# Fitting a nanobody to a mixed polar and hydrophobic site on MsrB

A surface that mixes exposed hydrophobic side chains with charged groups sets a binder two tasks: it must cover the nonpolar patches, and it must offer partners to the polar groups it takes out of water. The site considered here, on the bacterial peptide methionine sulfoxide reductase MsrB, spreads such a mixture over strands, loops and a helix. All structures and outcomes below come from computation, and none reflects a binding measurement.

Target sequence: MPRQDEAVAQDKSGDVEKVTIVEVASDGTTKGAVTVDKVVRTKEEWKERLTDEQYYVTREKGTERAFTGKYNKHYEDGVYKCIGCGTPLFASGTKYESGTGWPSFYEPVAEENIDEKMDLSYGMIRTEVLCKRCDAHLGHVFTDGPQPTGLRYCMNSASLDFEPEKKAPSEK

Starting nanobody (VHH): QLQLVESGGGLVQAGGSLRLSCTASGSTAMEGWFRQGPGKEREFVAYINLWRGSIYYADSVKGRFTISRDNAKNTLYLQMNSLKSEDTAVYYCAAQDKNDGDRQVWGKGTRVTVSS

Computed backbone of the complex, before any changes:
């Protein structure tokens, strides 16, 4: 029976870091916190796994052009996950129309699943939002959002992968 | 319509302390401090994240300056201890525009002069 670690590249760069994330069901309800290995990959490995735009956004901190992302006008029920590692990030119930041209959420599924860094680009202070598990650049968070949080998580569609909610079939 | 007003600047001897304050005309949240010294570009000093309350400092001020916010008074503070002549600058507070979080709003500044 093959060992699970045989699928892992021979990376001798250091110890595997662990992080705590919260798993969720496809309807966004919490399944609990777990401790998992941080996902660390080489530049080449990411390029093999991601499209050019996904790589540009998540690994080079790029921003997709406004009004072009596939989730900008997407309002199906489900969960938005990190395109790089599948960590659940936002539930559809927190998505709203901000008018900015990027998918916008007022709250993540769990604070544990995202990280932040100060971003001083362009002579401004912004708060960058990253995936906790793989450090993918997701977007920025602002304080011009709606109730209940007052926050606008302004995300790139290219950083997200949507999982539809699994529901019982409608009678009609 | 958002207006930020800094106060608390003045002349102080090296090693001394000052406390800067910043108030806003609205309910916006001030987030940080920048400064501009003579002949220099405006530089980052300190930031407090409205979202998680995370605090960041420029390396040049770590351990000497403390940023804080009093939400009840809608006031941002910068406590400056162990002041050095290199801290001489006009200090500006910064906030996100209430209607466009991508736009940064600045106060008019308050002058701090540190004499040796």
């Amino acid at each position: 029976m093959p060992r699970q670690d045989e699928a892992v590249a021979q990376d001798k760069s250091g110890d595997v870091e662990k992080v705590t994330i919260v798993e969720v069901a496809s309807d966004g309800t919490t399944k609990g916190a777990v401790t998992v290995d941080k996902v660390v990959r080489t530049k080449e490995e990411w390029k093999e796994r991601l499209t050019d735009e996904q790589y540009y956004v998540t690994r080079e901190k790029g921003t997709e052009r406004a009004f072009t992302g596939k989730y900008n006008k997407h309002y199906e029920d489900g969960v938005y996950k990190c395109i790089g590692c599948g960590t659940p990030l936002f539930a559809s119930g927190t998505k709203y129309e901000s008018g900015t041209g990027w998918p916008s959420f007022y709250e993540p599924v769990a604070e544990e699943n995202i990280d932040e860094k100060m971003d001083l680009s362009y002579g401004m202070i912004r708060t960058e939002v990253l995936c906790k598990r793989c450090d993918a650049h997701l977007g920025h968070v602002f304080t011009d959002g709606p109730q209940p949080t007052g926050l606008r998580y302004c995300m790139n569609s290219a950083s997200l992968d949507f999982e539809p909610e699994k529901k019982a079939p409608s009678e009609k | 319509q958002l207006q930020l007003v800094e106060s608390g600047g003045g002349l102080v001897q090296a090693g001394g302390s000052l406390r800067l304050s910043c108030t806003a005309s609205g309910s916006t949240a001030m987030e940080g401090w920048f400064r501009q010294g003579p002949g220099k570009e405006r530089e980052f000093v300190a930031y407090i994240n409205l979202w998680r309350g995370s605090i960041y400092y420029a390396d040049s001020v770590k351990g000497r300056f403390t940023i804080s916010r009093d939400n009840a008074k809608n006031t941002l503070y910068l406590q400056m201890n162990s002041l050095k002549s290199e801290d001489t600058a006009v200090y500006y507070c910064a906030a996100q525009d209430k209607n466009d979080g991508d736009r940064q709003v600045w106060g008019k500044g308050t002058r701090v002069t540190v004499s040796s």

Numbering is sequential along each chain and follows no antibody scheme. Each design is made from the best one so far, the incumbent, and compared with it.

In the starting model, binder F34, F44, Y47 and Y56 cover a hydrophobic patch formed by target M118, L120 and I125. The binder's CDR2 loop faces target E111 and E116, while its CDR3 loop reaches target M124, I125, F142 to D144, and R152.

## The target's M124 loop and the binder's periphery

Against the target, the Q104->N form is predicted to perform far worse than the incumbent. Binder Q104 rests against target M124 and hydrogen-bonds to the backbone of target I125. Asparagine keeps the amide but is one methylene shorter, and the variant has no reliable pose. Reach may matter in this setting, though there are no new contacts to confirm it.

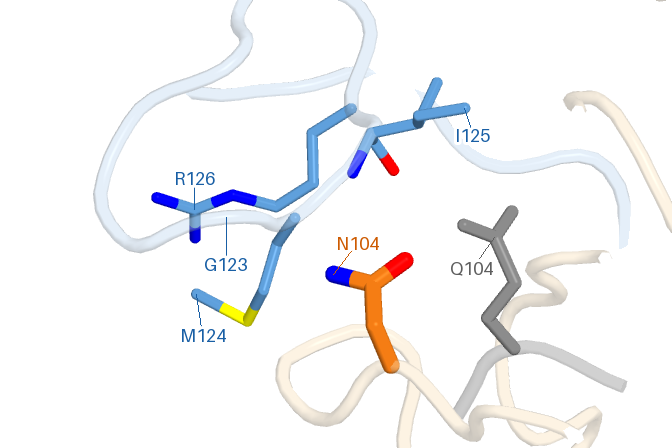
Q104->N is shown beside target G123, M124, I125 and R126, with the old side chain gray, the new one orange and the target's residues blue. Here and below, any dashes link polar atoms that lie close in one sampled model; some don't hold up in repeat predictions, and the text doesn't count them.

One would expect the M30->L variant to bind about as tightly as the incumbent. Neither side chain makes a steady contact with the target, which plausibly explains the indifference. M30 stays.

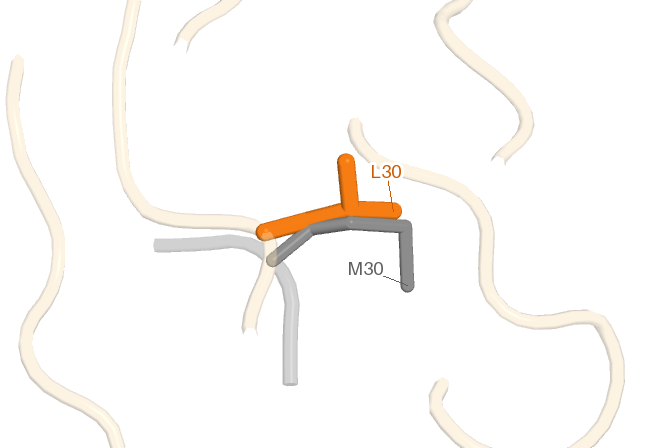
M30->L is shown with no target residue near enough to draw.

For N49->F/K98->T/Q104->D, predicted binding deteriorates sharply relative to the incumbent. Binder N49 hydrogen-bonds to target E116 and T127, K98 grazes target T143 and D144, and Q104 holds the target's M124 loop. A phenyl ring cannot replace those hydrogen bonds, and aspartate lacks glutamine's donor group. The variant cannot be placed with confidence, and no single mutation can be blamed.

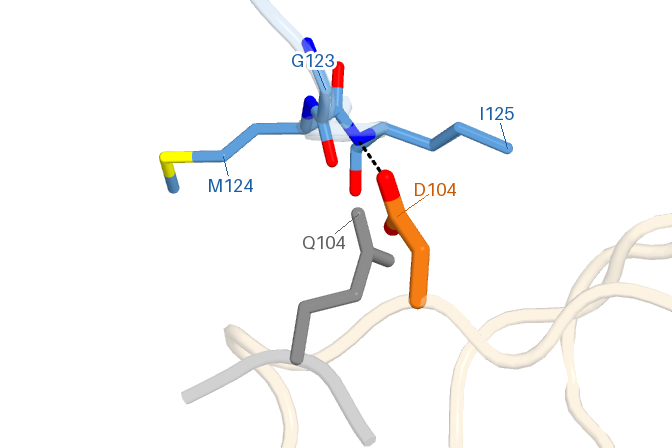
Q104->D is shown beside target G123, M124 and I125.

## The polar contacts of CDR3 and CDR2

When G101->R is applied, modelled contact with the target weakens greatly. The glycine's backbone hydrogen bond to target D144 gives way to an arginine that lies against target W102 and F142, close to the like charge of target R126. Elsewhere, binder Q104 gains packing with target I125, but binder W51 leaves target T127, R52 loses its salt bridge to target E111, and Q96 loses its bond to the target's T143 backbone. Bulk and repulsion probably shift the whole binder.

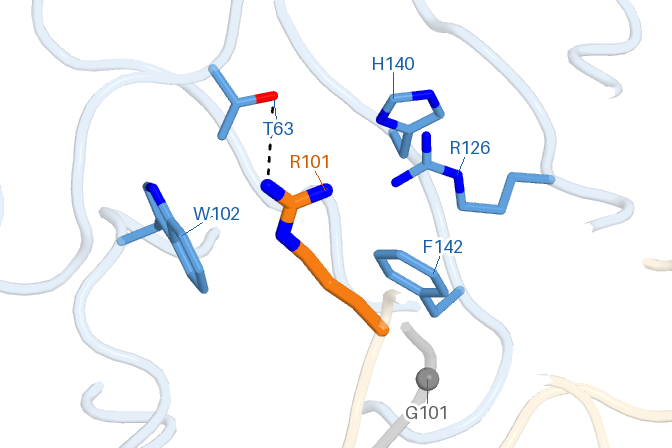
G101->R is shown among target T63, W102, R126, H140 and F142, with the old binder laid onto the new pose.

It seems from the prediction that the S54->D/Q96->P/D100->E variant binds far less strongly than the incumbent. Binder S54 hydrogen-bonds to target E116, Q96 engages target F142 and T143, and D100 sits near target D144. No dependable pose emerges for the variant. Aspartate could repel target E116, proline cannot make glutamine's side-chain bonds, and glutamate preserves an existing charge conflict, but these effects cannot be separated.

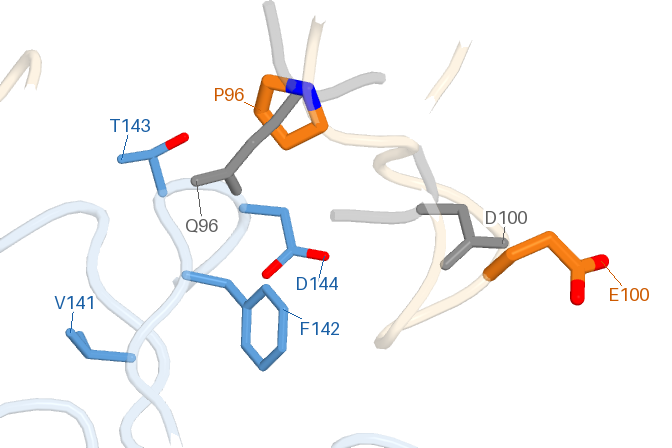
Q96->P/D100->E is shown alongside target V141, F142, T143 and D144.

R52->S versus the incumbent gives a large predicted advantage to the incumbent. Binder R52 forms a salt bridge with target E111 and hydrogen-bonds to the backbone of target E111 and I114. With serine, the binder finds no convincing placement, which suggests that this acidic region needs a long, positively charged partner.

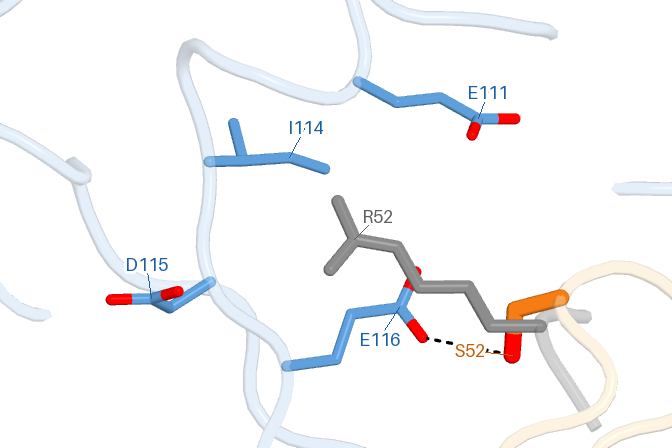
R52->S is shown facing target E111, I114, D115 and E116.

The L50->S/Q96->E/D102->I form is computed to perform much worse than the incumbent. Binder L50 only brushes target T143, whereas Q96 hydrogen-bonds to it, and D102 both touches target F142 and pairs with target R152. The new pose is uncertain. Removing that salt bridge and adding an acid near target D144 are both plausible costs.

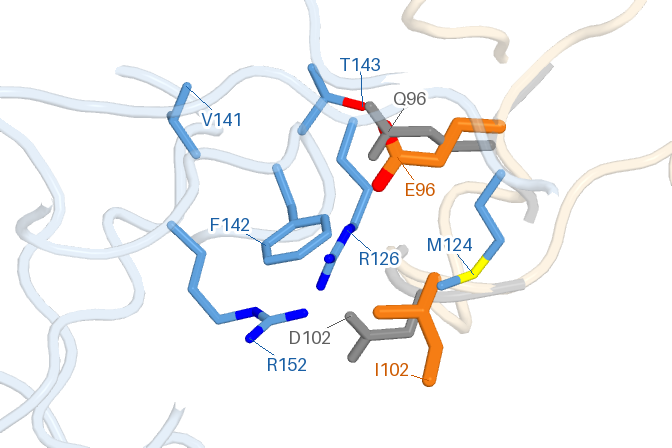
Q96->E/D102->I is shown with target M124, R126, V141, F142, T143 and R152.

One would expect the D102->W variant to bind far more weakly than the incumbent. Here the binder's aspartate changes alone, and again no trustworthy pose results. Tryptophan might seem a good partner for target F142, but it cannot form a salt bridge with target R152. The lost charge, the added bulk or both may be responsible.

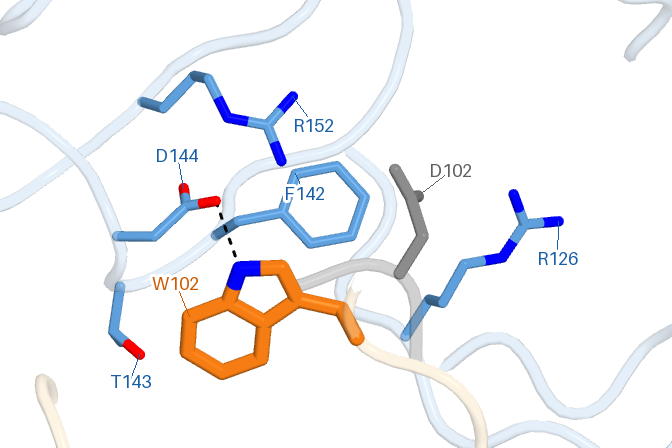
Binder D102->W is shown near target R126, F142, T143, D144 and R152.

## CDR2 against target E116 and T127

For G32->S/W51->R/G101->S, predicted binding remains about level with the incumbent. Binder position 32 skims target I125 either way. W51 hydrogen-bonds to target E111 and Y153 and packs broadly, including against target V141 and L151; arginine keeps the L151 contact and forms a salt bridge with target E116. S101 exchanges the backbone bond to target D144 for contact with target F142 and a hydrogen bond to target R152.

Nearby, binder R52 gains a salt bridge to target E116 and F34 reaches target L120, while S54 loses its hydrogen bond and D102 its packing. Gains and losses appear to cancel, and the mutations are not kept.

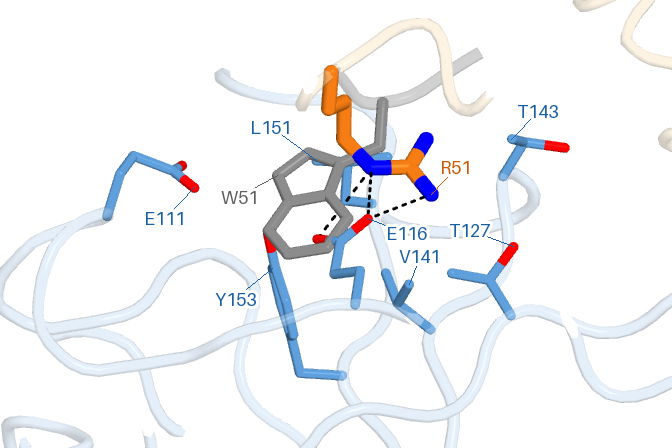
W51->R is shown among target E111, E116, T127, V141, T143, L151 and Y153.

When N49->M is applied, contact with the target is predicted to strengthen. The asparagine's hydrogen bonds to target E116 and T127 become methionine packing against the same residues. Binder S54 also releases target E116, which gains a salt bridge with binder R52. The benefit may come from the packing or from this exchange of partners. This design becomes the incumbent.

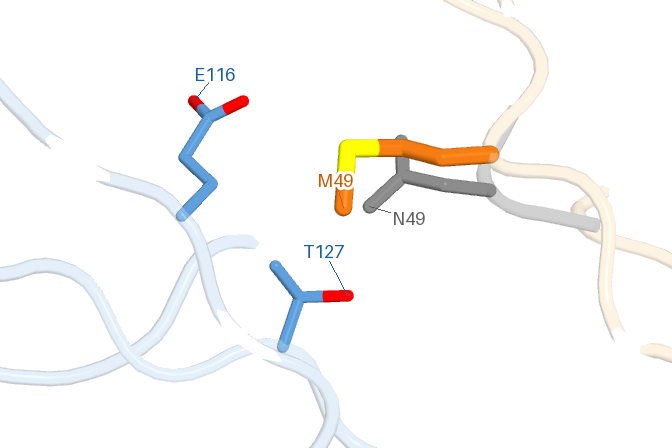
N49->M is shown against target E116 and T127.

## The M118 patch and the F142 to D144 segment

The Y56->W/G101->D/D102->V variant seems, in the model, to bind much less strongly than the incumbent. Binder Y56 lies on target M118, G101 bonds to target D144, and D102 touches target F142. The variant has no well-defined pose. An acid at binder position 101 could repel target D144, but the larger ring and the valine may also contribute.

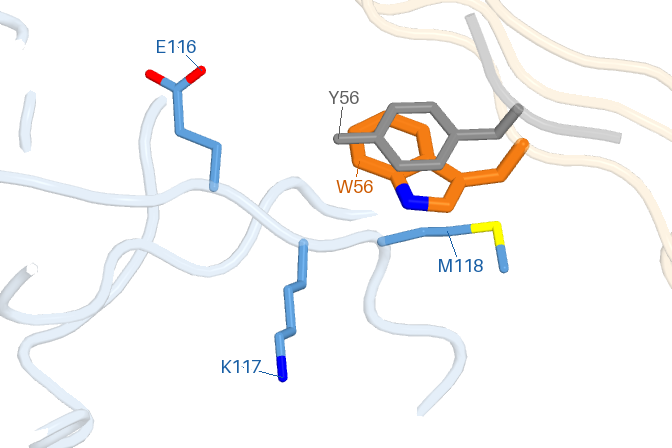
Y56->W is shown beside target E116, K117 and M118.

Q96->D/D100->K/Q104->V versus the incumbent leaves the incumbent far ahead in predicted binding. Lysine could in principle relieve the repulsion between binder D100 and target D144. However, the design also replaces both glutamines, which hydrogen-bond to target T143 and I125, and it yields no reliable complex. The value of the charge reversal alone remains unknown.

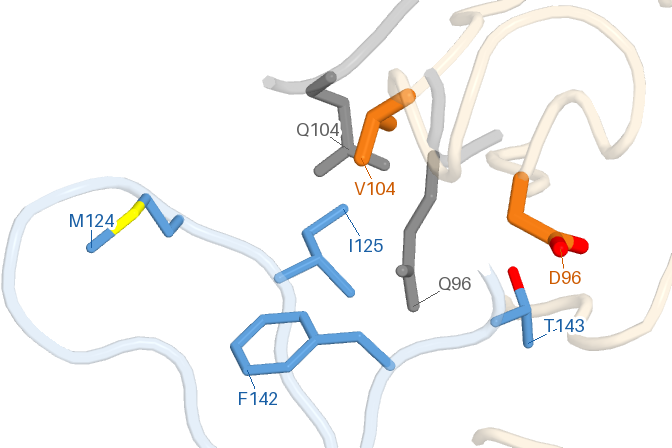
Q96->D/Q104->V is shown with target M124, I125, F142 and T143.

The Q96->L/K98->E/Q104->L form is predicted to perform far worse than the incumbent. Leucine roughly matches glutamine in size, but its side chain cannot hydrogen-bond to target T143 or I125. Binder K98, in glancing contact with target D144, also becomes an acid. With no settled pose to inspect, lost hydrogen bonds and added repulsion are only inferences.

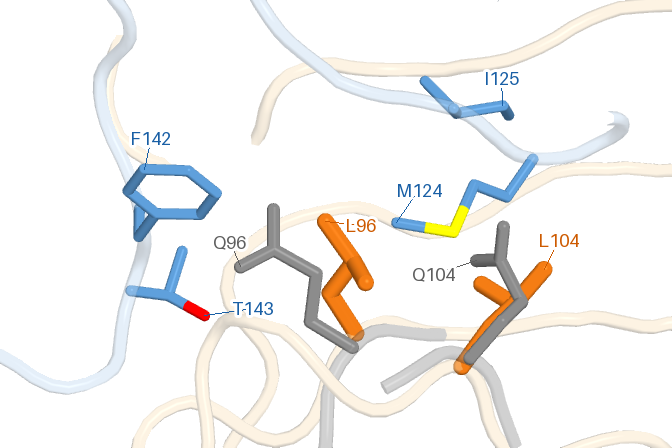
Q96->L/Q104->L is shown near target M124, I125, F142 and T143, with the variant laid onto the earlier design's pose.

One would expect the G101->Y variant to bind much more weakly than the incumbent. Glycine brings the binder's backbone up to target D144, whereas tyrosine gives no credible placement. Since arginine also fares badly here and serine is tolerated in combination, the position probably has room only for a small residue.

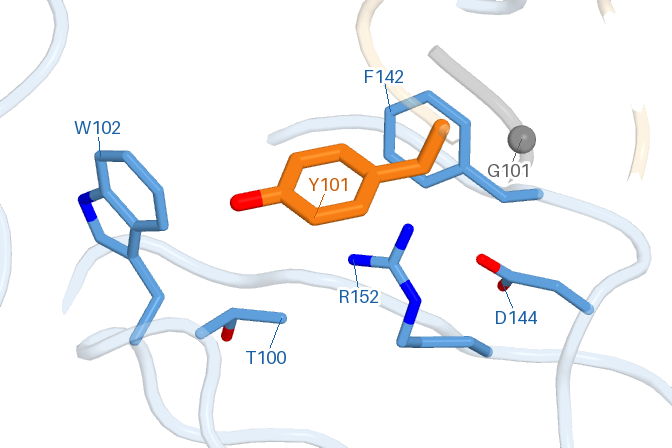
G101->Y is shown among target T100, W102, F142, D144 and R152.

## From the acidic edge to target I125 and T127

For R52->K, computed binding is essentially unchanged from the incumbent. Arginine forms salt bridges with target E111 and E116, while lysine packs and pairs with E116 alone. Set beside the serine result, this suggests that a long cationic side chain matters more than arginine's particular geometry. R52 is retained.

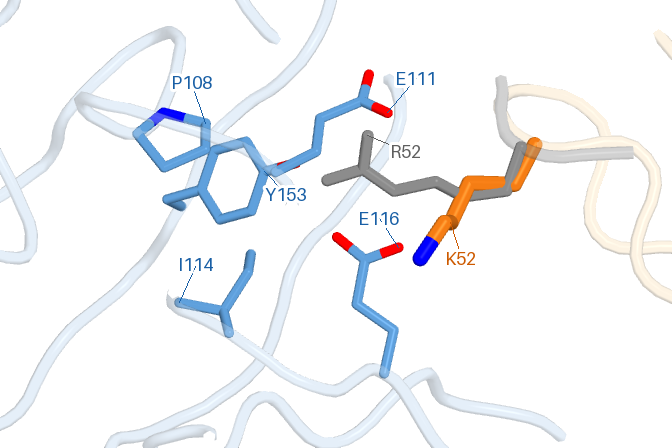
R52->K is shown facing target P108, E111, I114, E116 and Y153.

When A29->S/Y47->V/Q104->N is applied, contact with the target is expected to strengthen. Binder S29 settles against target T143, which alanine only grazes. V47 keeps the tyrosine's contact with target M118 but gives up target I125 and the hydrogen bond to target T127, while binder F34 gains target L120. N104 makes the same contacts with target M124 and I125 as glutamine.

Q104->N alone is strongly unfavorable in the starting design, so its effect evidently depends on the surrounding sequence. A smaller residue at binder position 47 may let the surfaces seat differently, although no design isolates that change. All three mutations pass into the new incumbent.

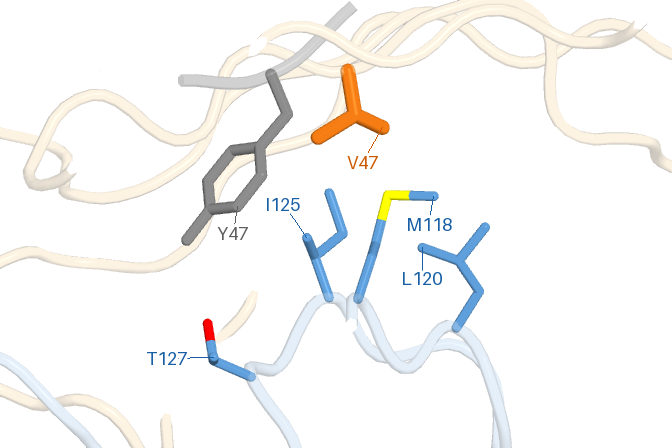
Y47->V is shown against target M118, L120, I125 and T127.

It seems from the prediction that the M49->N variant binds more strongly than the incumbent. Methionine now packs only against target T127, and the restored asparagine hardly reaches that residue, while binder R52 gains a hydrogen bond to target Y153. The local contacts do not explain the gain. The preference at position 49 has reversed, perhaps because nearby binder position 47 has changed. The reversion is kept.

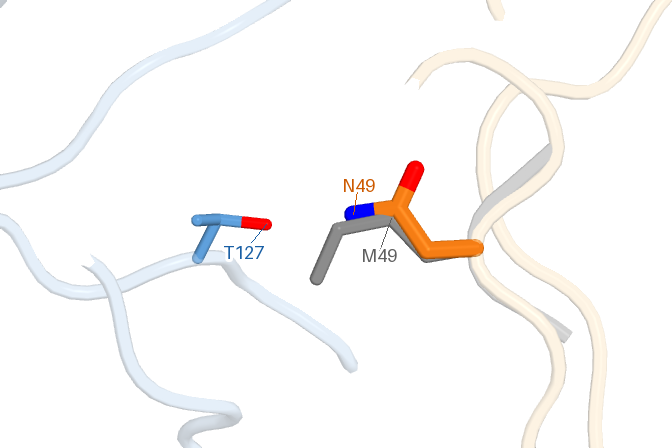
M49->N is shown beside target T127.

## The interface as a whole

The best design overall carries A29->S/Y47->V/Q104->N and is predicted to bind far better than the start, with a confidently modelled interface.

Final sequence: QLQLVESGGGLVQAGGSLRLSCTASGSTSMEGWFRQGPGKEREFVAVINLWRGSIYYADSVKGRFTISRDNAKNTLYLQMNSLKSEDTAVYYCAAQDKNDGDRNVWGKGTRVTVSS

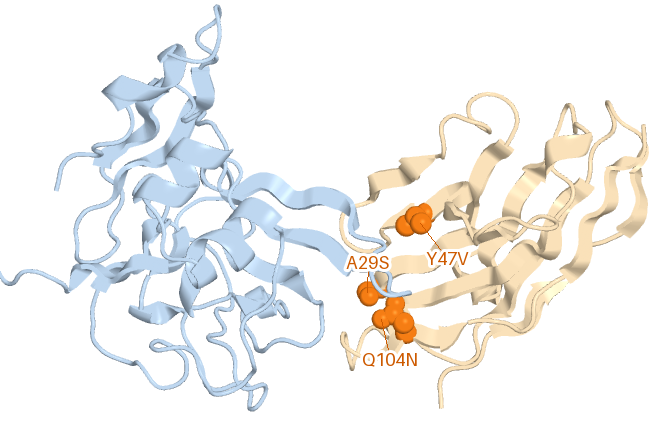
The final complex is shown with the target pale blue, the binder pale orange and the side chains that differ from the start as orange spheres.

The predictions favor hydrophobic cover for target M118, L120 and I125, supplied by binder M30, F34, F44, V47 and Y56. Binder W51 covers target V141, T143 and L151, and the small S29 also fits against T143. At binder position 52, they favor a long positive side chain, arginine or lysine, within reach of target E116.

In CDR3, they favor a small residue at binder position 101 and an aspartate at 102 to pair with target R152. They also favor amides at binder positions 96 and 104, both of which hydrogen-bond to the target's I125 backbone in the final model. Binder W106 adds a bond to the backbone of target G123, and the backbone of binder K98 adds one to target T143.

The predictions argue against bulk at binder position 101, tryptophan at 102 and serine at 52. Every combination that removes the amide at 96 or 104 also fares badly. The choices at binder positions 49 and 104 are best judged together with their surroundings: with S29 and V47 in place, the best predicted design has asparagine at both.